Mutating a minibinder against a ParB N-terminal domain

Target, a ParB N-terminal domain-containing protein from Enterobacterales: MIKYCFNDKSVSFKLADLTYTKKLPTNFQISKKYTQIKSTILAIGLVEPILVFIDRTDNSVKILDGHLRVEALKDLGEDKVNCLISTTYDTYTPNKKLTG

Starting binder, 93 residues: LAAEFRKLIGKDFERQYRKNRAAFKAAFRKFLREKGDKATAKEFRKHMLKVYKKYPKLSKKKAKALIDVEAKIAKELGMKAKDLVAAKFGLSN

Predicted starting complex, target first:
Amino acid sequence: MIKYCFNDKSVSFKLADLTYTKKLPTNFQISKKYTQIKSTILAIGLVEPILVFIDRTDNSVKILDGHLRVEALKDLGEDKVNCLISTTYDTYTPNKKLTG
Amino acid sequence: LAAEFRKLIGKDFERQYRKNRAAFKAAFRKFLREKGDKATAKEFRKHMLKVYKKYPKLSKKKAKALIDVEAKIAKELGMKAKDLVAAKFGLSN
Repeated sequence: MIKYCFNDKSVSFKLADLTYTKKLPTNFQISKKYTQIKSTILAIGLVEPILVFIDRTDNSVKILDGHLRVEALKDLGEDKVNCLISTTYDTYTPNKKLTG
Repeated sequence: LAAEFRKLIGKDFERQYRKNRAAFKAAFRKFLREKGDKATAKEFRKHMLKVYKKYPKLSKKKAKALIDVEAKIAKELGMKAKDLVAAKFGLSN
């Protein structure tokens, strides 16, 4: 059972309902970075919530930050995750993660 | 160790951290850019003591306790303490 450390003003969403906003590298699962993220979540739970944006145009819940942590939670068999809801979409995605 | 960690980062920590989340993350990212893999354990401990006192406003006693428990957890996981802290605050990606 994964513990959730920061719950203030968080909302729970099904992991299956989250929409990715970036493509993860091929074979990210074997990376040291991903392995360390999974091990940390398993040992102490999820500390920083996933950051999402609720897109009212298509009723999707888009991930703004935390794609690897979402993948780790899915691998660990979790159904839901605590998220913080951002009021803006543009400031988190287009300028910092998707320019490549 | 996990329960001790969660007690130290309870609601009071979360409340203050939320107010200073961006500044805390910026300070941690700056440390990683400047020191990265060259940082000694002593340098990392000194940095974390400063930022835990400043941003979530922990007392010196609580900041030392949190750093100590993080170091113990990282050792059990075969990780450097900096990598554990980065992973738990969403600073690895």

The site had two adjoining parts. The binder's helices 4 and 5 lay against a helical face of the target running from Lys33 to Ile44, while helices 1 and 2 met target loops carrying Cys5, Phe6, Asp8, Val47 and Glu48. All structures and outcomes here came from prediction, with no laboratory measurement behind them. Each step was compared with the parent, meaning the best design up to that point, and mutations always refer to the binder.

1. The first mutation was proline 56 to threonine, at a helix 3 position with no steady target contact. The variant ranked higher and became the parent. Thr56 did not reach the target either, so any benefit was probably indirect, perhaps from restoring the backbone NH that proline lacks.

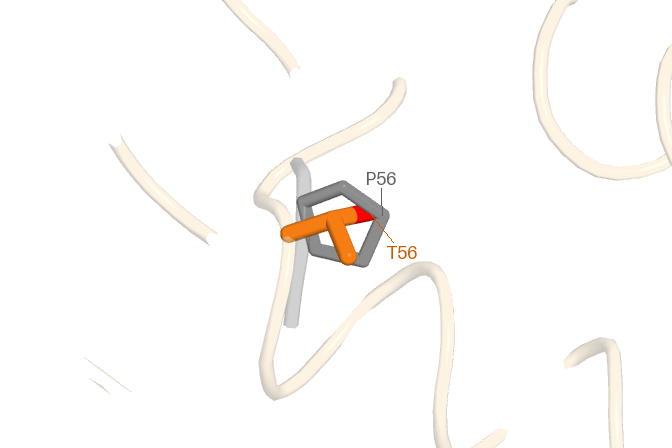
Proline 56 to threonine, with no target residue near enough to draw; close-ups show old side chains gray, new ones orange and target residues blue. Only one of the repeated predictions is pictured each time, with dashes for its possible hydrogen bonds; the description keeps to bonds found in a majority of the models.

2. Isoleucine 9 to phenylalanine was paired with arginine 21 to serine. Ile9, in a loop, had packed against the target's Cys5, Phe6 and Val47, and Arg21 in helix 2 had formed a salt bridge with Glu48. The pair underperformed in silico. Phe9 kept the same partners, whereas Ser21 lost hold of Glu48. The missing charge pair was a plausible cause, though neither mutation was tested alone.

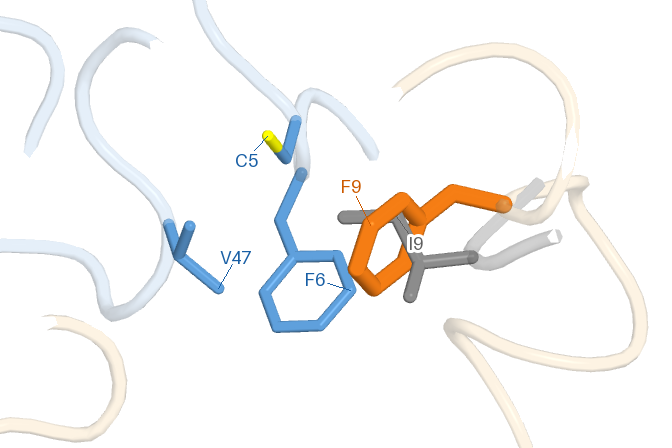
Isoleucine 9 to phenylalanine, with target Cys5, Phe6 and Val47.

3. Next came phenylalanine 13 to valine, replacing a helix 2 ring that rested on the target's Phe6. This was a predicted loss. Val13 made no lasting contact, and the binder's Ile9 came away from Val47. Valine was probably too short to fill out the hydrophobic cluster around Phe6.

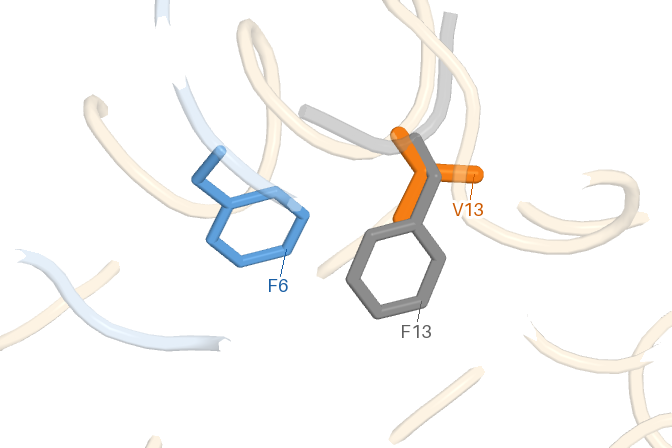
Phenylalanine 13 to valine, beside target Phe6.

4. Alanine 86 to aspartate added a charge to helix 5, where the alanine had no regular target partner. It was predicted to be tolerated, without improving on the parent, which stayed. Asp86 also remained clear of the target. The binder's Arg18 traded its salt bridge with Asp8 for a hydrogen bond to that residue's backbone, at no apparent net cost.

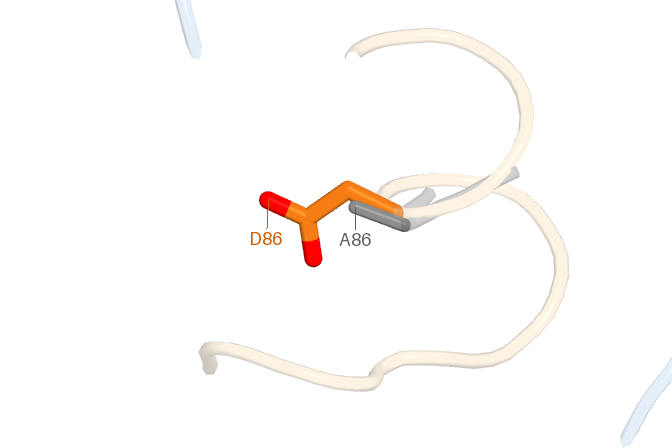
Alanine 86 to aspartate, with no target residue in drawing range.

5. This step combined arginine 6 to tryptophan with glutamate 14 to aspartate. Arg6 in helix 1 had touched the target's Lys3 and Cys5. Glu14 in helix 2 had packed on Phe6 and Asp8 and hydrogen-bonded to the backbone of Asn7 and Asp8. The variant ranked lower. Trp6 spread across Lys3, Tyr4, Cys5, Ile44 and Val47, the shorter Asp14 bonded to the backbone of Phe6 instead, and the binder's Ile9 lost its packing. Either mutation might have disturbed the fit against this loop, despite the tryptophan's broad contact.

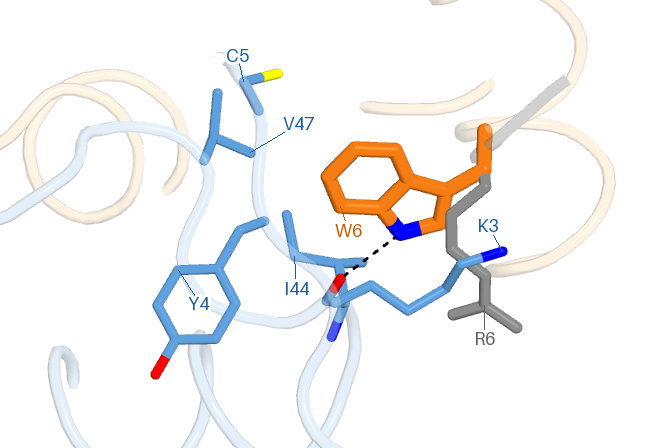
Arginine 6 to tryptophan, with target Lys3, Tyr4, Cys5, Ile44 and Val47.

6. Leucine 32 to methionine altered a helix 2 residue with no consistent contact across the interface. It was computed to be favorable and was carried forward. Met32 found no steady partner, but the binder's Arg29 now touched the target's Leu98, and Asp83 touched Gln36. A small adjustment in the binder's own packing may have been responsible.

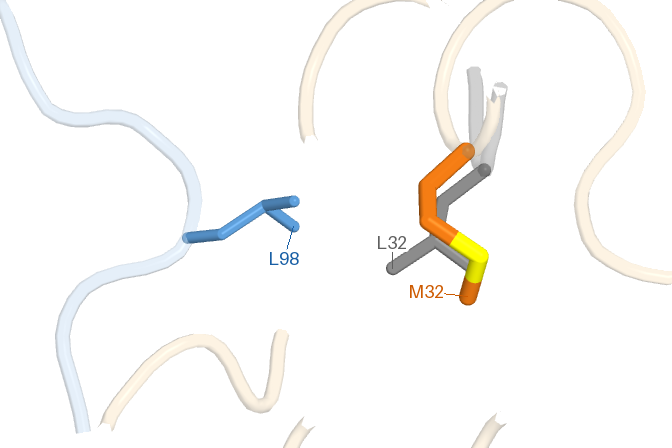
Leucine 32 to methionine, near target Leu98.

7. Phenylalanine 13 to methionine was tried with arginine 21 to asparagine, changing the partners of the target's Phe6 and Glu48 together. The combination was computed to be unfavorable. Both new residues only grazed those partners, and the backbone hydrogen bond between the binder's Lys88 and Glu48 disappeared. This agreed with steps 2 and 3, without showing which mutation mattered more.

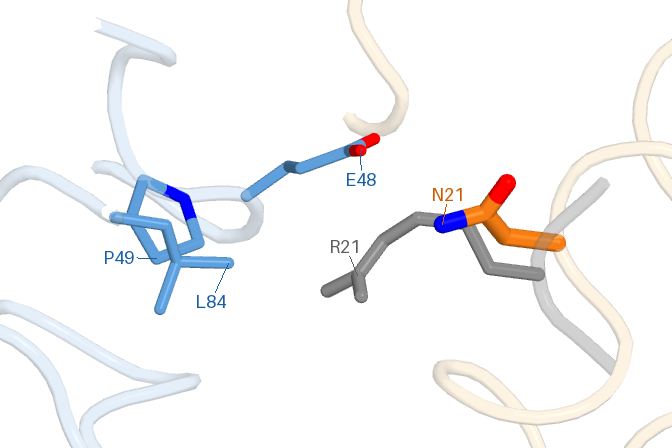
Arginine 21 to asparagine, with target Glu48, Pro49 and Leu84.

8. The mutations here were phenylalanine 28 to methionine and alanine 87 to arginine. Phe28 in helix 2 had no stable target contact, while Ala87 in helix 5 sat against the target's Ile37 and Thr40. The result was a large predicted loss, and the binder could no longer be placed with confidence. Arginine may have been too bulky for the space between the helices, but removing Phe28 could also have weakened the binder's fold.

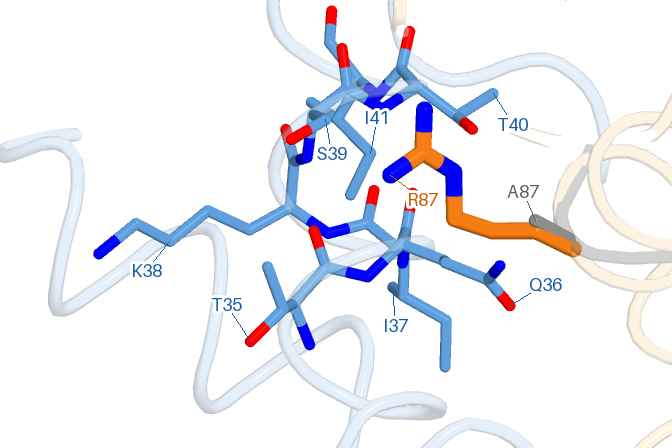
Alanine 87 to arginine, overlaid on the parent's pose, with target residues Thr35 through Ile41.

9. Lysine 64 to asparagine removed a charge from a part of helix 4 that did not engage the target. The ranking was essentially unchanged, so the parent stayed. Asn64 was likewise out of contact. The binder's Arg29 let go of Leu98, suggesting that this peripheral contact contributed little.

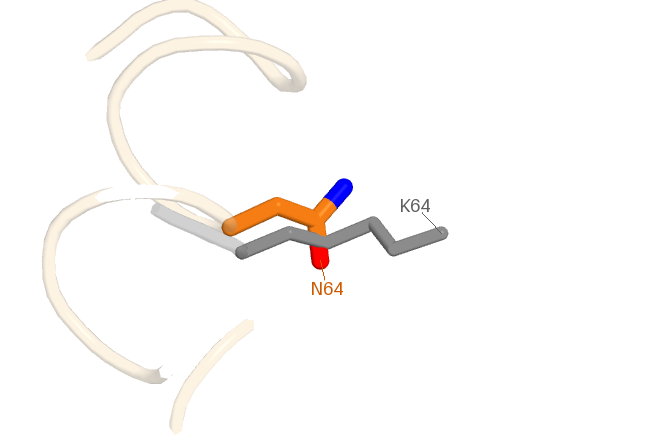
Lysine 64 to asparagine, with no target residue close enough to show.

10. Glutamine 16 to tyrosine put a ring on helix 2, where the glutamine had no steady partner. The variant ranked about level with the parent and was not kept. Tyr16 did not engage the target, even though it lay next in sequence to an interface residue. Adjacent side chains on a helix point in quite different directions, which probably explains this.

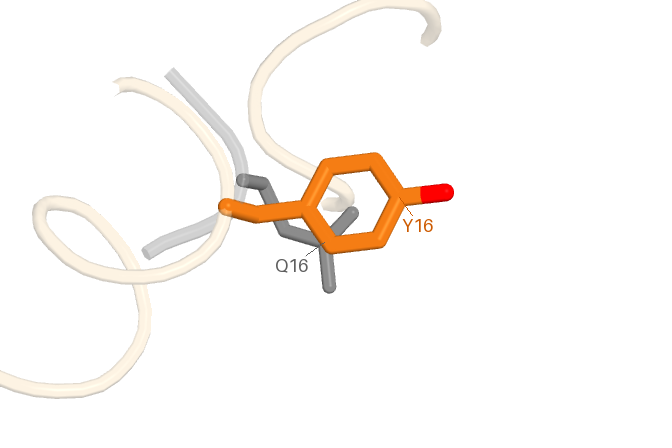
Glutamine 16 to tyrosine, with no target residue nearby to draw.

11. Tyrosine 17 to aspartate changed that neighbor, which had packed against the target's Phe6 and Glu48 and hydrogen-bonded to Glu48. It was predicted to be severely damaging. Asp17 held no contact, the binder shifted on the target, and its Ile9 and Phe13 both left Phe6. The mutation removed a ring linking two target loops and introduced a negative charge where Glu48 had been bound, and both effects probably hurt.

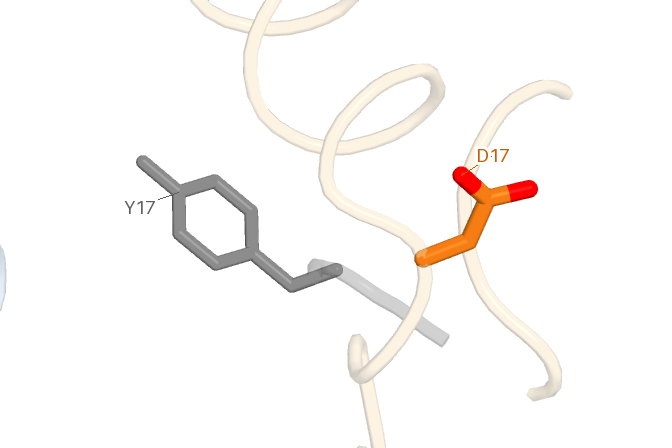
Tyrosine 17 to aspartate, with the parent binder overlaid on the variant's pose and no target residue close enough to draw.

12. Methionine 79 to leucine affected the loop between helices 4 and 5, where Met79 lay against the target's Gln36. The variant ranked far lower. Leu79 still packed on Gln36, and the only contact lost was the peripheral one between the binder's Arg29 and Leu98. The contacts did not explain so large a drop.

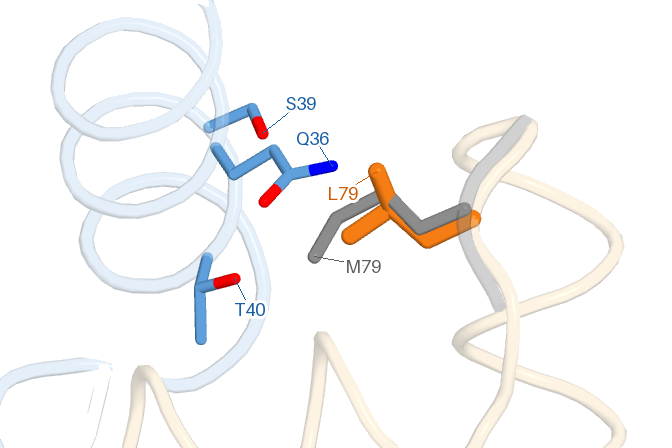
Methionine 79 to leucine, with target Gln36, Ser39 and Thr40.

13. Isoleucine 9 to methionine came with histidine 47 to phenylalanine. Ile9 had touched the target's Cys5, Phe6 and Val47, while His47 in helix 3 had no regular contact. The pair outperformed the parent in silico and replaced it. Met9 retained only Phe6, Phe47 stayed off the target, and the binder's Leu77 gained packing on Ser39. Methionine's flexibility or better internal packing by Phe47 might have helped, but the credit could not be divided.

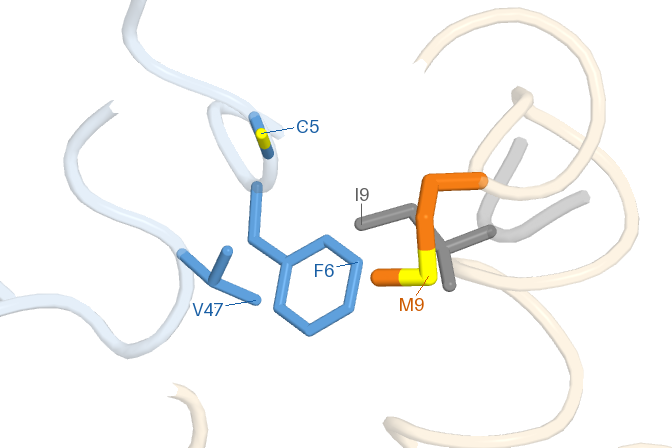
Isoleucine 9 to methionine, with target Cys5, Phe6 and Val47.

14. Arginine 29 to threonine shortened a helix 2 residue that had no steady target contact in the current parent. The mutation was computed to be neutral and was not adopted. Thr29 made no contact either, supporting the idea that the earlier touch on Leu98 had been incidental.

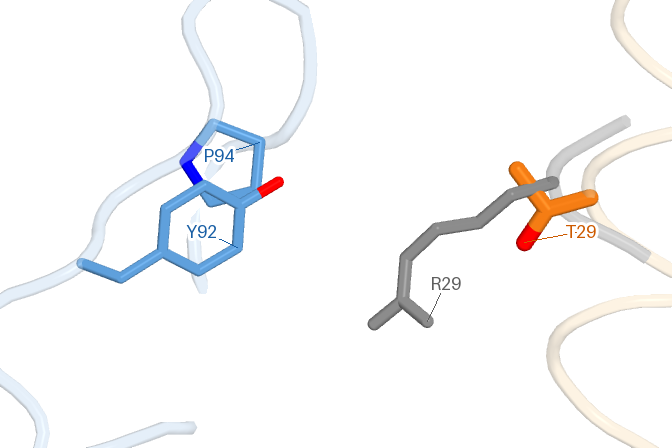
Arginine 29 to threonine, near target Tyr92 and Pro94.

15. Methionine 79 to alanine trimmed the loop side chain that packed on the target's Gln36. This was predicted to be damaging. Ala79 scarcely reached Gln36, and the binder's Arg6 lost contact with Lys3. Since leucine had kept the Gln36 contact and still suffered a large loss, size alone was not the explanation. The position may have needed methionine's long, unbranched shape.

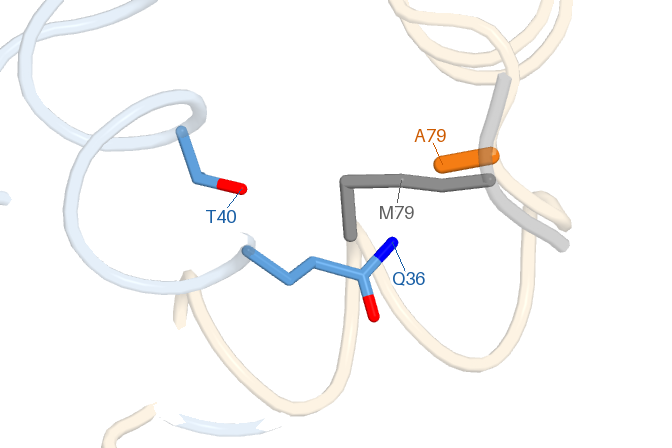
Methionine 79 to alanine, with target Gln36 and Thr40.

16. Tyrosine 17 to histidine and arginine 21 to lysine were made together. Tyr17 had contacted the target's Phe6 and Glu48, and Arg21 had paired with Glu48. The variant underperformed by a wide margin in silico. Both replacements preserved their predecessors' contacts, including the hydrogen bond and the salt bridge. However, the binder's Lys25 lost Glu48, and so did the backbone of Lys88. The network around Glu48 apparently depended on precise geometry, which either mutation could have upset.

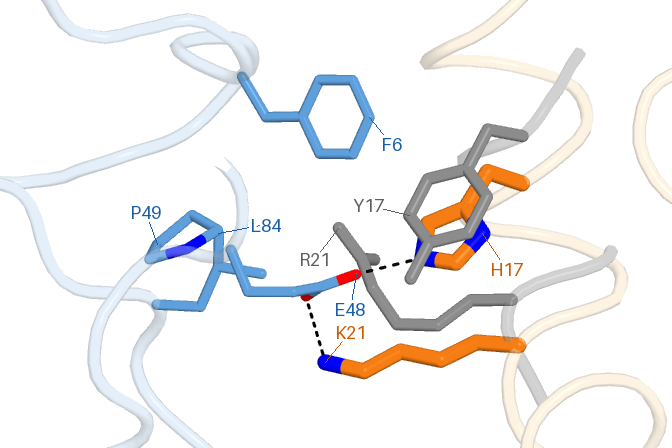
Tyrosine 17 to histidine and arginine 21 to lysine, with target Phe6, Glu48, Pro49 and Leu84.

17. Arginine 33 to glutamine neutralized a helix 2 position without a lasting target partner. It was predicted to be tolerated but brought no gain, and the parent was retained. Gln33 also stayed out of contact, so this charge seemed dispensable.

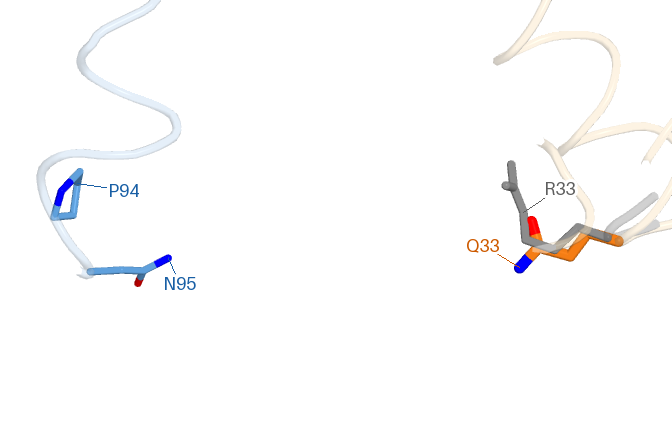
Arginine 33 to glutamine, near target Pro94 and Asn95.

18. Leucine 84 to threonine changed a helix 5 residue that packed against the target's Thr40. It was computed to be strongly unfavorable. Thr84 only brushed Thr40, and the binder's Ser92 slipped off Ile37, although helix 1 picked up contacts with Cys5 and Ile44. Threonine is shorter, more polar and less suited to helices than leucine, and it probably loosened the seating of helix 5.

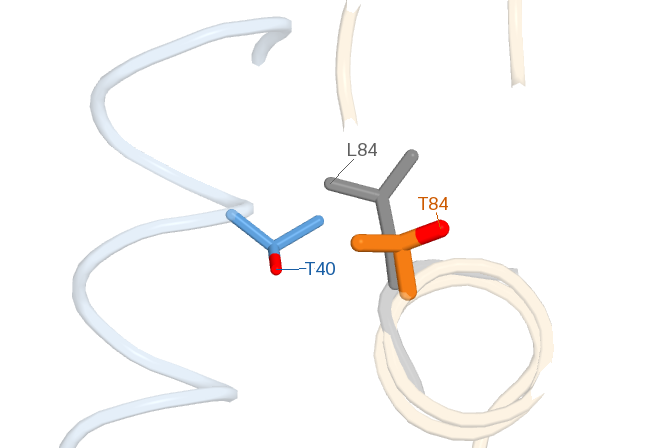
Leucine 84 to threonine, beside target Thr40.

19. Lysine 25 to tyrosine replaced a helix 2 residue that both packed against the target's Glu48 and formed a salt bridge with it. The variant ranked much lower. Tyr25 made only glancing contact with Glu48 and Tyr92. As the sole mutation, it gave the clearest indication that a positive charge here suited the acidic Glu48, though the ring's bulk may also have been a problem.

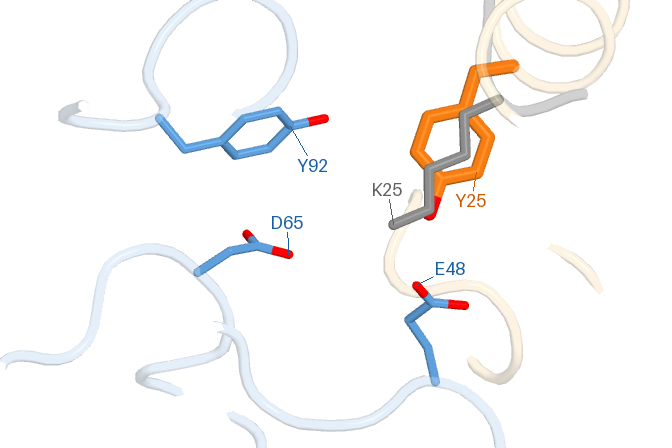
Lysine 25 to tyrosine, with target Glu48, Asp65 and Tyr92.

The best design overall was the one from step 13. It carried proline 56 to threonine, leucine 32 to methionine, isoleucine 9 to methionine and histidine 47 to phenylalanine. It ranked far higher than the start and had a confidently predicted interface.

Final sequence: LAAEFRKLMGKDFERQYRKNRAAFKAAFRKFMREKGDKATAKEFRKFMLKVYKKYTKLSKKKAKALIDVEAKIAKELGMKAKDLVAAKFGLSN

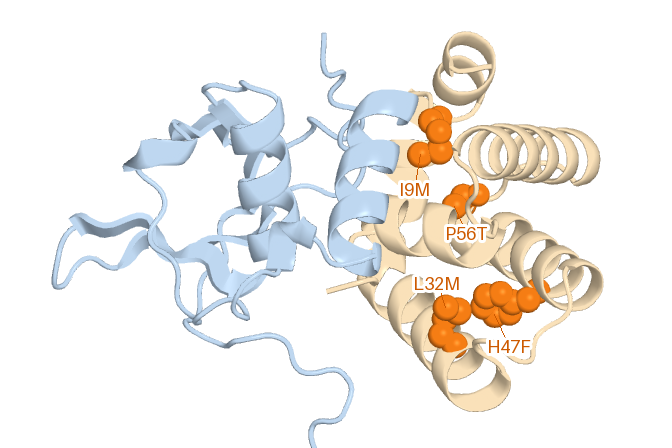
The final complex, with the target pale blue, the binder pale orange and side chains differing from the start shown as orange spheres.

On the loop side of the site, the predictions favored hydrophobic cover for the target's Phe6, supplied by the binder's Met9, Phe13 and Tyr17. The target's Glu48 was best served by a hydrogen bond from Tyr17 and positive charges from Arg21 and Lys25, although Arg21 was never mutated alone. Binder Glu14 reached the backbone of Asn7 and Asp8, and binder Phe5 and Lys88 covered Ile44 and Val47, but none of these was tested in isolation.

Along the target's helical face, the predictions favored the binder's Met79 against Gln36, Leu84 against Thr40 and, less certainly, the small Ala87 against Ile37 and Thr40. They argued against shrinking the hydrophobic contacts, putting an acid at position 17, or assuming that a similar side chain would substitute safely. Most of the mutations carried forward lay outside the direct interface, so the favored approach was to preserve these anchors and vary the scaffold behind them.